The binder covered a broad surface of a glyoxalase from Verrucomicrobiota, formed by β-strands bearing aromatic and aliphatic side chains and by the loops around them. The binder itself was an 86-residue, three-helix minibinder.

Target sequence: MAAKLTTRRRQPPKPQRNRPPVPVRAVDFVMYSSRDMRKTRKFYQELFGLKRGGEWNDSWSEFRTAPITLCLNGPSKTPGSKWQGTPALALAVEDIHSAIAACRARKVRILQEPVETRVCWMALVSDPEGNRICLHQRKDGTAG

Starting design: SGEEARERARLDRIYSKLLANAFFAYVLVREKDPKSVSDGELAALLDAINQLRDFGRDFPEYKENAQQFAGKYAKLYEKVKAAKAQ

Here is the predicted structure of the unmutated complex.
Amino acid sequence: MAAKLTTRRRQPPKPQRNRPPVPVRAVDFVMYSSRDMRKTRKFYQELFGLKRGGEWNDSWSEFRTAPITLCLNGPSKTPGSKWQGTPALALAVEDIHSAIAACRARKVRILQEPVETRVCWMALVSDPEGNRICLHQRKDGTAG
Amino acid sequence: SGEEARERARLDRIYSKLLANAFFAYVLVREKDPKSVSDGELAALLDAINQLRDFGRDFPEYKENAQQFAGKYAKLYEKVKAAKAQ
């Protein structure tokens, strides 16, 4: 009787998420090497307009590129250091131990089981191409 | 104070990434036959070890932890360096 005149109230769908075996909060950071930190900082600031973030002299620079931190890794201050690191990628996880357990259950190659540090837990796994992925959980509860 | 807390948070974030860099370099070298480790890979490990030591020197709160990891990684560095020299 009134059914044709009543607009059907649409219920919001229930949140439905595939719960992946290893939930990732974010890509945590990407790290590039820099031998000339002053020149490289200027490059990113001037060409791309990136804002500078956390820094430690010419050994380290971050840019405020939320949600992912772009990092520049400079040389050691120890005399004679000439080599720069390779690019690195980290994925932020909420629970490193659950993440590694899920990796093991799926027979992912685990290069390094979780290591606890003063500030974080970190582990290393490989993708099927052999790309190395750092799984990273900061103790302050943040990512980026 | 709030400024001290912000500075500690900043340094913790940097240190966590320096640790990840050293960790990456260490595992890469550890997983290879020592004679197949390239000069660049071995240099990257040494640089990362020295960066941890530099950070602990500049920021004494981190010194003990940085020396712990740098020392562990230096043992591998010396083993591989010696093997490559044979």

All structures and changes in binding described here came from computation, not experiment. Each mutant was made from and compared with the baseline, the best design up to that point.

## Mutant 1: Asn65Glu

Asn65Glu, in helix 3, left predicted affinity about the same. The asparagine had rested against target Arg118. Glutamate kept that contact, hydrogen-bonded to the arginine's backbone and reached target Thr117, but these additions brought no evident benefit, and the starting design remained the baseline.

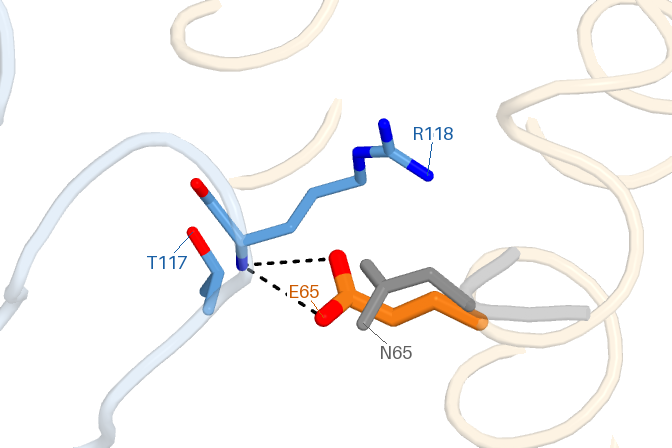
Asn65Glu with the old side chain in gray, the new one in orange, and target Thr117 and Arg118 in blue. The close-ups each come from a single predicted structure, whose polar contacts are dashed; the text counts only contacts that most of the models share.

## Mutant 2: Phe23Leu

With Phe23Leu, in helix 1, the modelled interaction got stronger. Leucine retained the ring's contacts with target Gln112, Met122 and Leu124 but gave up Val115 and Ala123. Meanwhile, binder Phe24 gained contact with target Ala88 and Cys134, and its backbone hydrogen-bonded to target Arg132. The smaller side chain may have let the helix settle better against the strands. This mutant became the baseline.

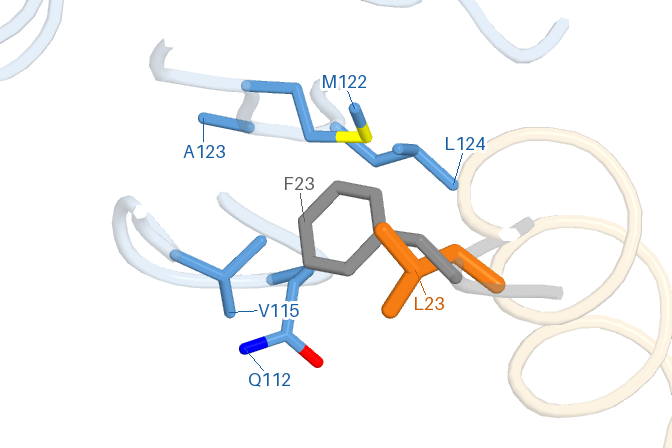
Phe23Leu among target Gln112, Val115, Met122, Ala123 and Leu124.

## Mutant 3: Gln51Ile+Phe55Asp

Predicted affinity decreased sharply with Gln51Ile+Phe55Asp, in helix 2. Both original residues had touched target Trp56, and the glutamine had hydrogen-bonded to target Asn73 and the backbones of Ser59 and Gly74. The mutant could not be placed reliably on the target. Removing those polar bonds or putting a charge beside the tryptophan could each have been responsible.

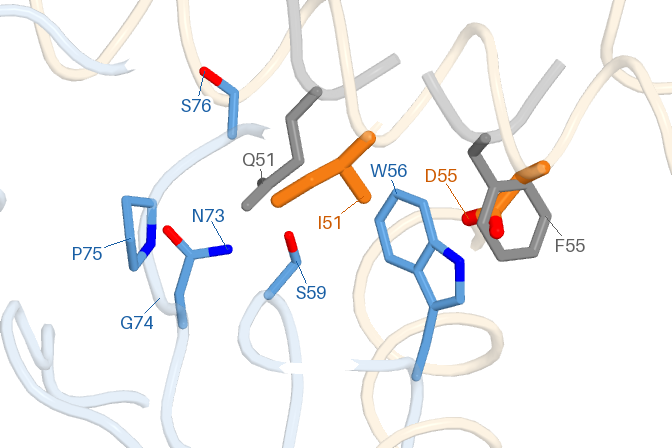
Gln51Ile+Phe55Asp laid onto the baseline pose, near target Trp56, Ser59, Asn73 and Gly74.

## Mutant 4: Asp47Tyr

Asp47Tyr, in helix 2, weakened the modelled interaction. Aspartate had hydrogen-bonded to the backbone and side chain of Ser76, in a target loop. Tyrosine bonded instead to target Asn73 and the Gly74 backbone and leaned on Trp83. Its wider reach apparently did not compensate for the lost serine bonds.

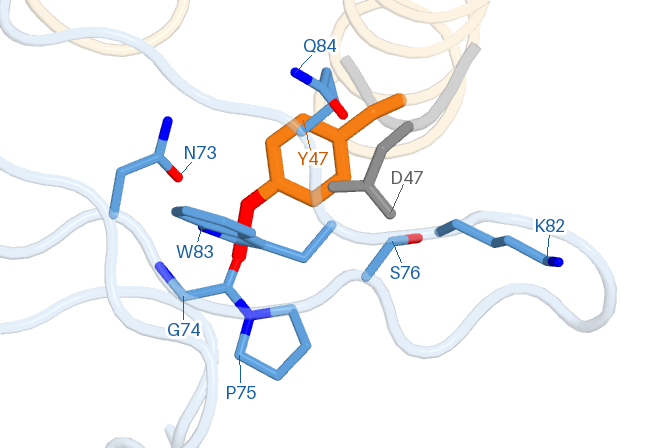
Asp47Tyr beside target Asn73, Gly74, Pro75, Ser76 and Trp83.

## Mutant 5: Gly40Ser

Gly40Ser, in helix 2, decreased predicted affinity. Glycine had made no consistent target contact, and serine only grazed target Gln84, so the contacts did not explain the decrease.

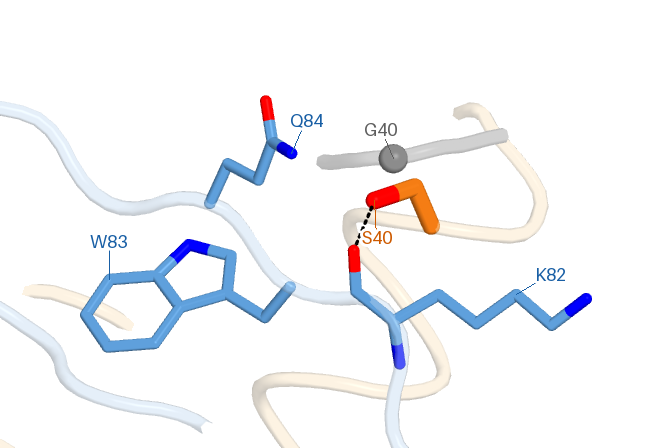
Gly40Ser near target Lys82, Trp83 and Gln84.

## Mutant 6: Glu61Trp

The modelled interaction was essentially unchanged by Glu61Trp, in helix 3. A salt bridge to target Arg118 gave way to packing against the same arginine. Either the exchange was even or this position contributed little, and the baseline was retained.

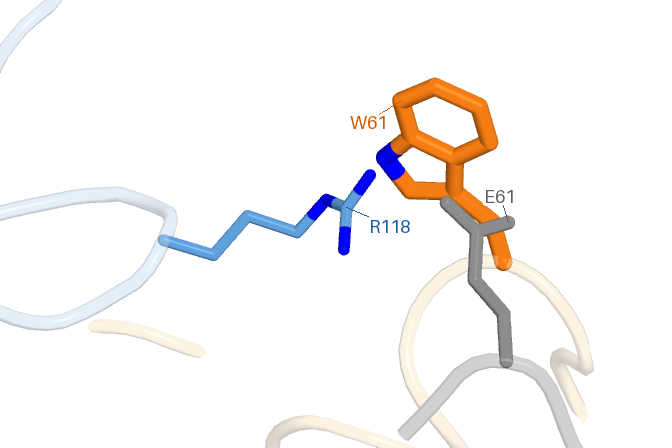
Glu61Trp next to target Arg118.

## Mutant 7: Asp58Ser

Predicted affinity held steady with Asp58Ser, in helix 2. Aspartate had formed a hydrogen bond to target Trp56 and a salt bridge to target Lys77, whereas serine merely brushed the tryptophan. Those polar links seemed dispensable, perhaps because water competes well for such groups. The mutation was not kept.

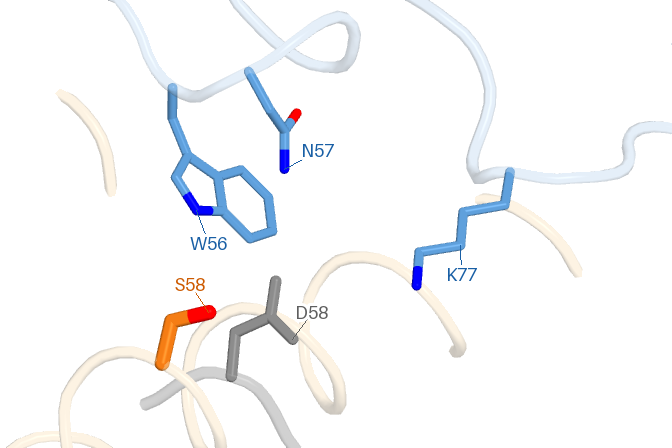
Asp58Ser with target Trp56, Asn57 and Lys77.

## Mutant 8: Leu23Thr

Leu23Thr made the modelled interaction weaker. Threonine still met target Gln112 and Leu124 but no longer reached Met122. A short, polar side chain probably filled this largely hydrophobic patch less well than leucine, and β-branched residues are also less suited to helices.

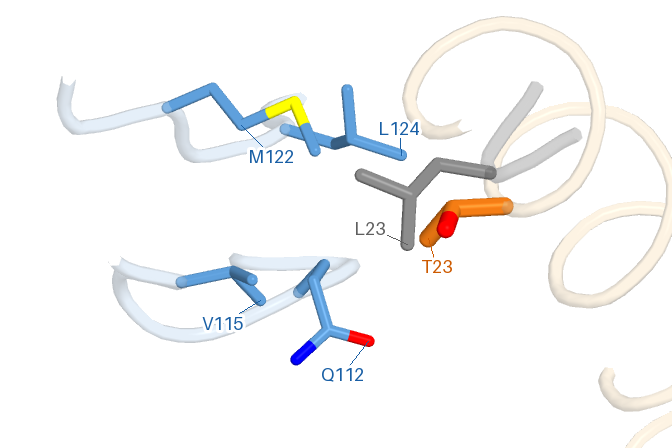
Leu23Thr facing target Gln112, Val115, Met122 and Leu124.

## Mutant 9: Glu61Asp

Glu61Asp had no appreciable effect on predicted affinity and was not adopted. The shorter acid lost the salt bridge to target Arg118, and a backbone hydrogen bond linked the residues instead. Together with the tryptophan mutant, this suggested that the salt bridge was not needed.

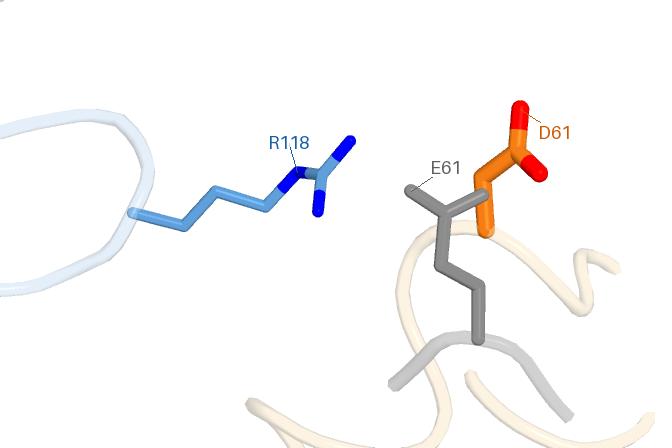
Glu61Asp alongside target Arg118.

## Mutant 10: Ser16Gln+Leu19Tyr

With Ser16Gln+Leu19Tyr, in helix 1, the modelled interaction stayed about as strong. Serine had touched only target Cys120; glutamine also reached Val119, His136 and Arg138 and hydrogen-bonded to the valine's backbone. Tyrosine added target Val115 to leucine's contacts with Thr117 and Met122. The larger footprint gave no net advantage, and neither mutation was carried forward.

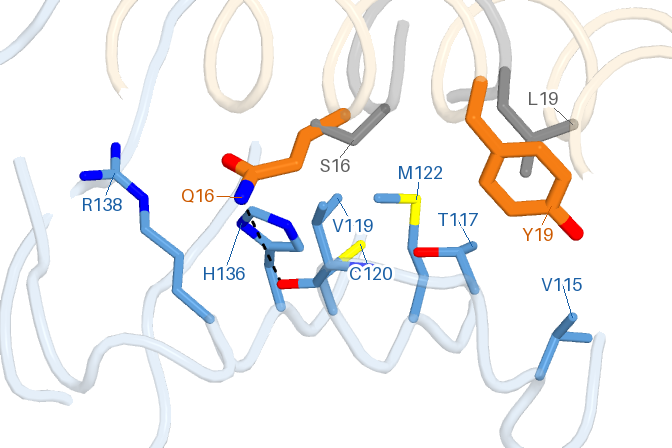
Ser16Gln+Leu19Tyr with target Val115, Thr117, Val119, Cys120, Met122, His136 and Arg138.

## Mutant 11: Leu23Tyr

Predicted affinity decreased with Leu23Tyr. Tyrosine recovered the contacts that phenylalanine had made with target Val115 and Ala123 and hydrogen-bonded to the target Glu113 backbone. However, the backbone of binder Phe24 lost its bond to target Arg132. As in the starting design, an aromatic ring here may have been too bulky for the neighbouring residue to seat well.

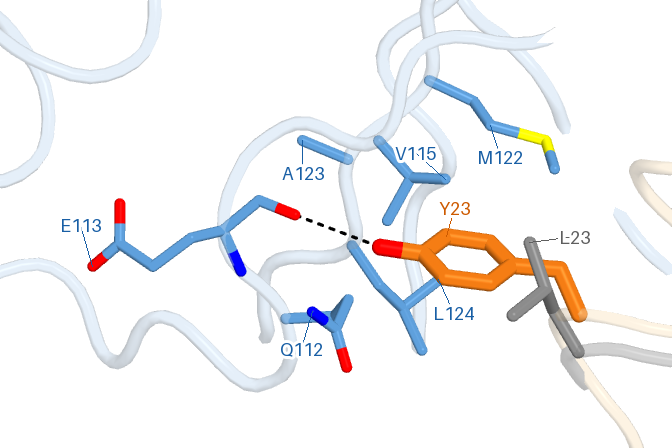
Leu23Tyr amid target Gln112, Glu113, Val115, Met122, Ala123 and Leu124.

## Mutant 12: Asp12Pro

Asp12Pro, in helix 1, made little difference to the modelled interaction. Proline lay against target Val119, as aspartate had. Although proline usually disturbs helices, no penalty was apparent here, and the baseline stayed as it was.

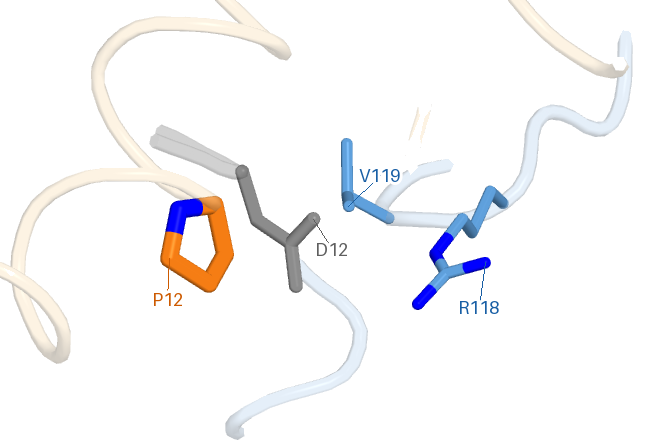
Asp12Pro near target Arg118 and Val119.

## Mutant 13: Asp47Pro

The modelled interaction got weaker with Asp47Pro. Proline touched target Trp83 but lost aspartate's contact with Pro75 and its hydrogen bonds to Ser76. As with tyrosine, losing the serine bonds was a plausible cause, although proline may also have strained helix 2.

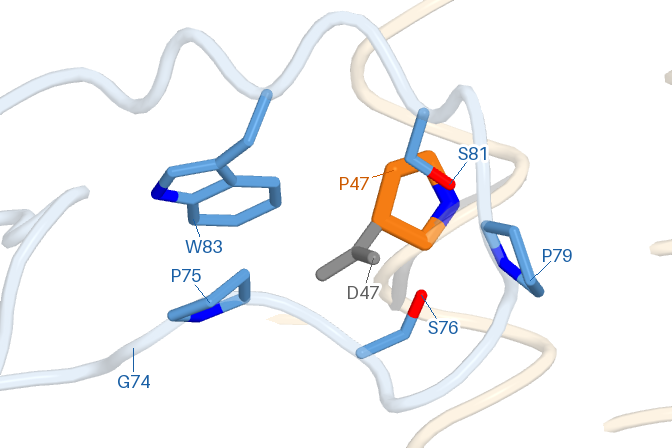
Asp47Pro beside target Pro75, Ser76 and Trp83.

## Mutant 14: Ala25Gln

Ala25Gln, in helix 1, left predicted affinity much as it was. Alanine had no persistent target partner, and glutamine made only marginal contact with target Arg132. The position seemed peripheral, and the mutation was dropped.

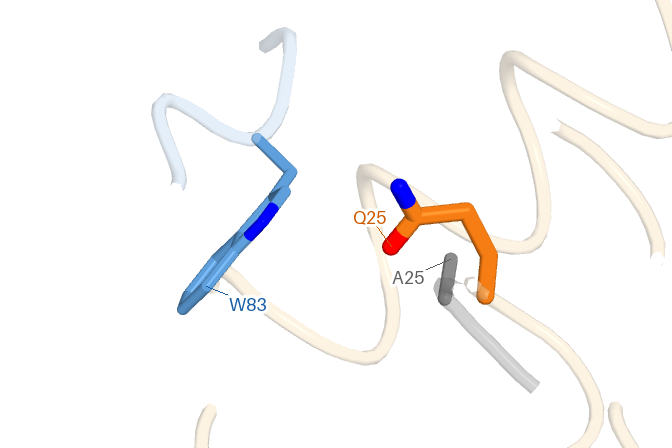
Ala25Gln shown with target Trp83.

## Mutant 15: Asn21Phe+Asp58Trp

No clear change in predicted affinity followed Asn21Phe+Asp58Trp. In helix 1, phenylalanine kept contact with target Met31 and traded a hydrogen bond to Asn73 for packing against Asn73 and Trp83. In helix 2, tryptophan stayed against target Trp56 without aspartate's hydrogen bond or its salt bridge to Lys77. Binder Phe24 also lost its bond to target Arg132. New packing may have offset the polar losses, and the pair was not retained.

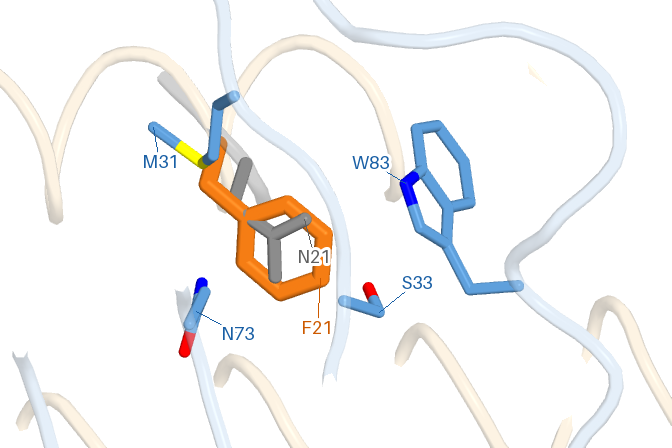
Asn21Phe with target Met31, Ser33, Asn73 and Trp83.

## Mutant 16: Asp47Asn

Asp47Asn increased predicted affinity. Asparagine preserved the hydrogen bonds to target Ser76, bonded also to the Gly74 backbone and touched Trp83. Nearby, binder Ala43 met target Trp83, and binder Gln51 gained a hydrogen bond to target Ser59. Unlike a carboxylate, an amide can donate hydrogen bonds, which probably let it engage more of the loop without sacrificing the bonds that tyrosine and proline had lost. The mutation joined Phe23Leu in the baseline.

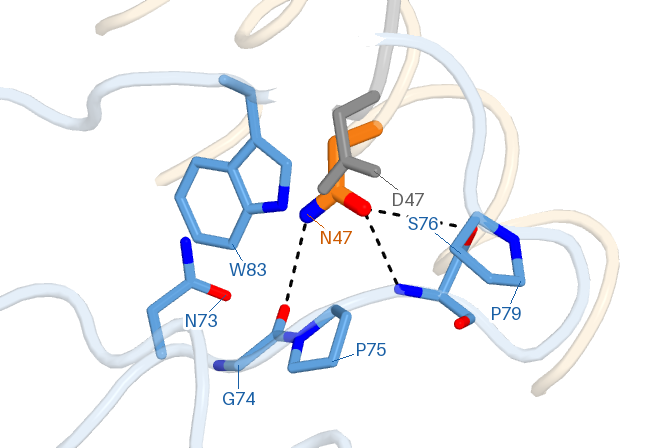
Asp47Asn next to target Gly74, Pro75, Ser76 and Trp83.

## Mutant 17: Ala20Val+Ala43Gly

Ala20Val+Ala43Gly strengthened the modelled interaction. In helix 1, valine sat against target Phe29, Met122 and Cys134, which alanine had scarcely reached. In helix 2, glycine loosened the contact with target Trp83, and elsewhere binder Ser16 lost contact with target Cys120. Better filling of the hydrophobic patch was a possible explanation, but neither mutation was tested alone. Both entered the baseline.

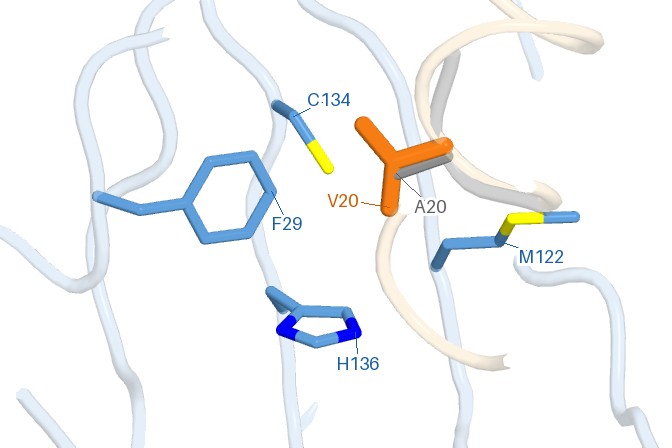
Ala20Val facing target Phe29, Met122, Cys134 and His136.

## Mutant 18: Asp12Ile+Asn50Leu

With Asp12Ile+Asn50Leu, the modelled interaction became far weaker. The aspartate had lain against target Val119, and the asparagine, in helix 2, had only skimmed target Ser76 and Thr78. No dependable binding arrangement emerged for the mutant, and these modest contacts did not explain why. Proline had been tolerated at position 12, but that did not establish which mutation was responsible here.

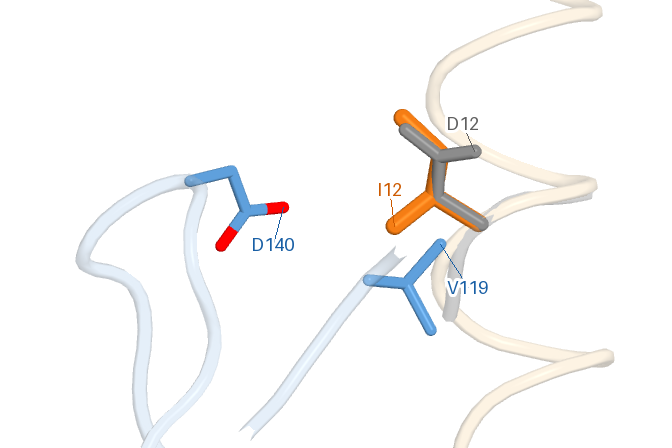
Asp12Ile laid onto the baseline pose, with target Val119 and Asp140.

## The final design and the target's preferences

The best design was mutant 17, which carried Ala20Val+Phe23Leu+Ala43Gly+Asp47Asn and had much higher predicted affinity than the starting design.

Final sequence: SGEEARERARLDRIYSKLLVNALFAYVLVREKDPKSVSDGELGALLNAINQLRDFGRDFPEYKENAQQFAGKYAKLYEKVKAAKAQ

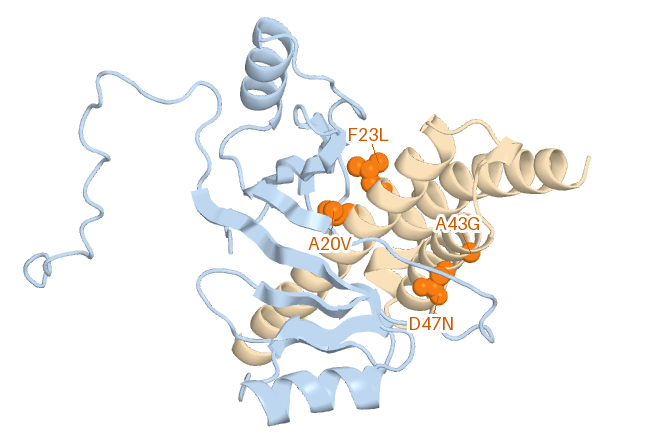
The final complex, with the target in pale blue, the binder in pale orange and side chains that differ from the start as orange spheres.

Along helix 1, the predictions favored hydrophobic side chains sized to fit the target's strands. Leucine at binder position 23 outperformed phenylalanine, tyrosine and threonine. It was flanked by Val20, adopted together with Gly43, and by Phe24, which lay against target Leu124, Arg132 and Cys134. Binder Ile14 and Leu18 covered target Trp56 and Trp60, while binder Lys17 and Glu31 formed salt bridges with target Glu62 and Arg109, respectively; like Phe24, these were never varied.

Along helix 2, the predictions favored hydrogen bonding to the target stretch from Asn73 to Ser76, with asparagine at binder position 47 and the Gln51 and Phe55 pair left intact. They also preferred glycine to serine at position 40, whose backbone bonded to that of target Gln84 in the final model. They disfavored tyrosine or proline at position 47 and, most strongly, Gln51Ile+Phe55Asp and Asp12Ile+Asn50Leu. Salt bridges at binder positions 58 and 61 appeared optional, and extra contacts alone did not reliably increase predicted affinity.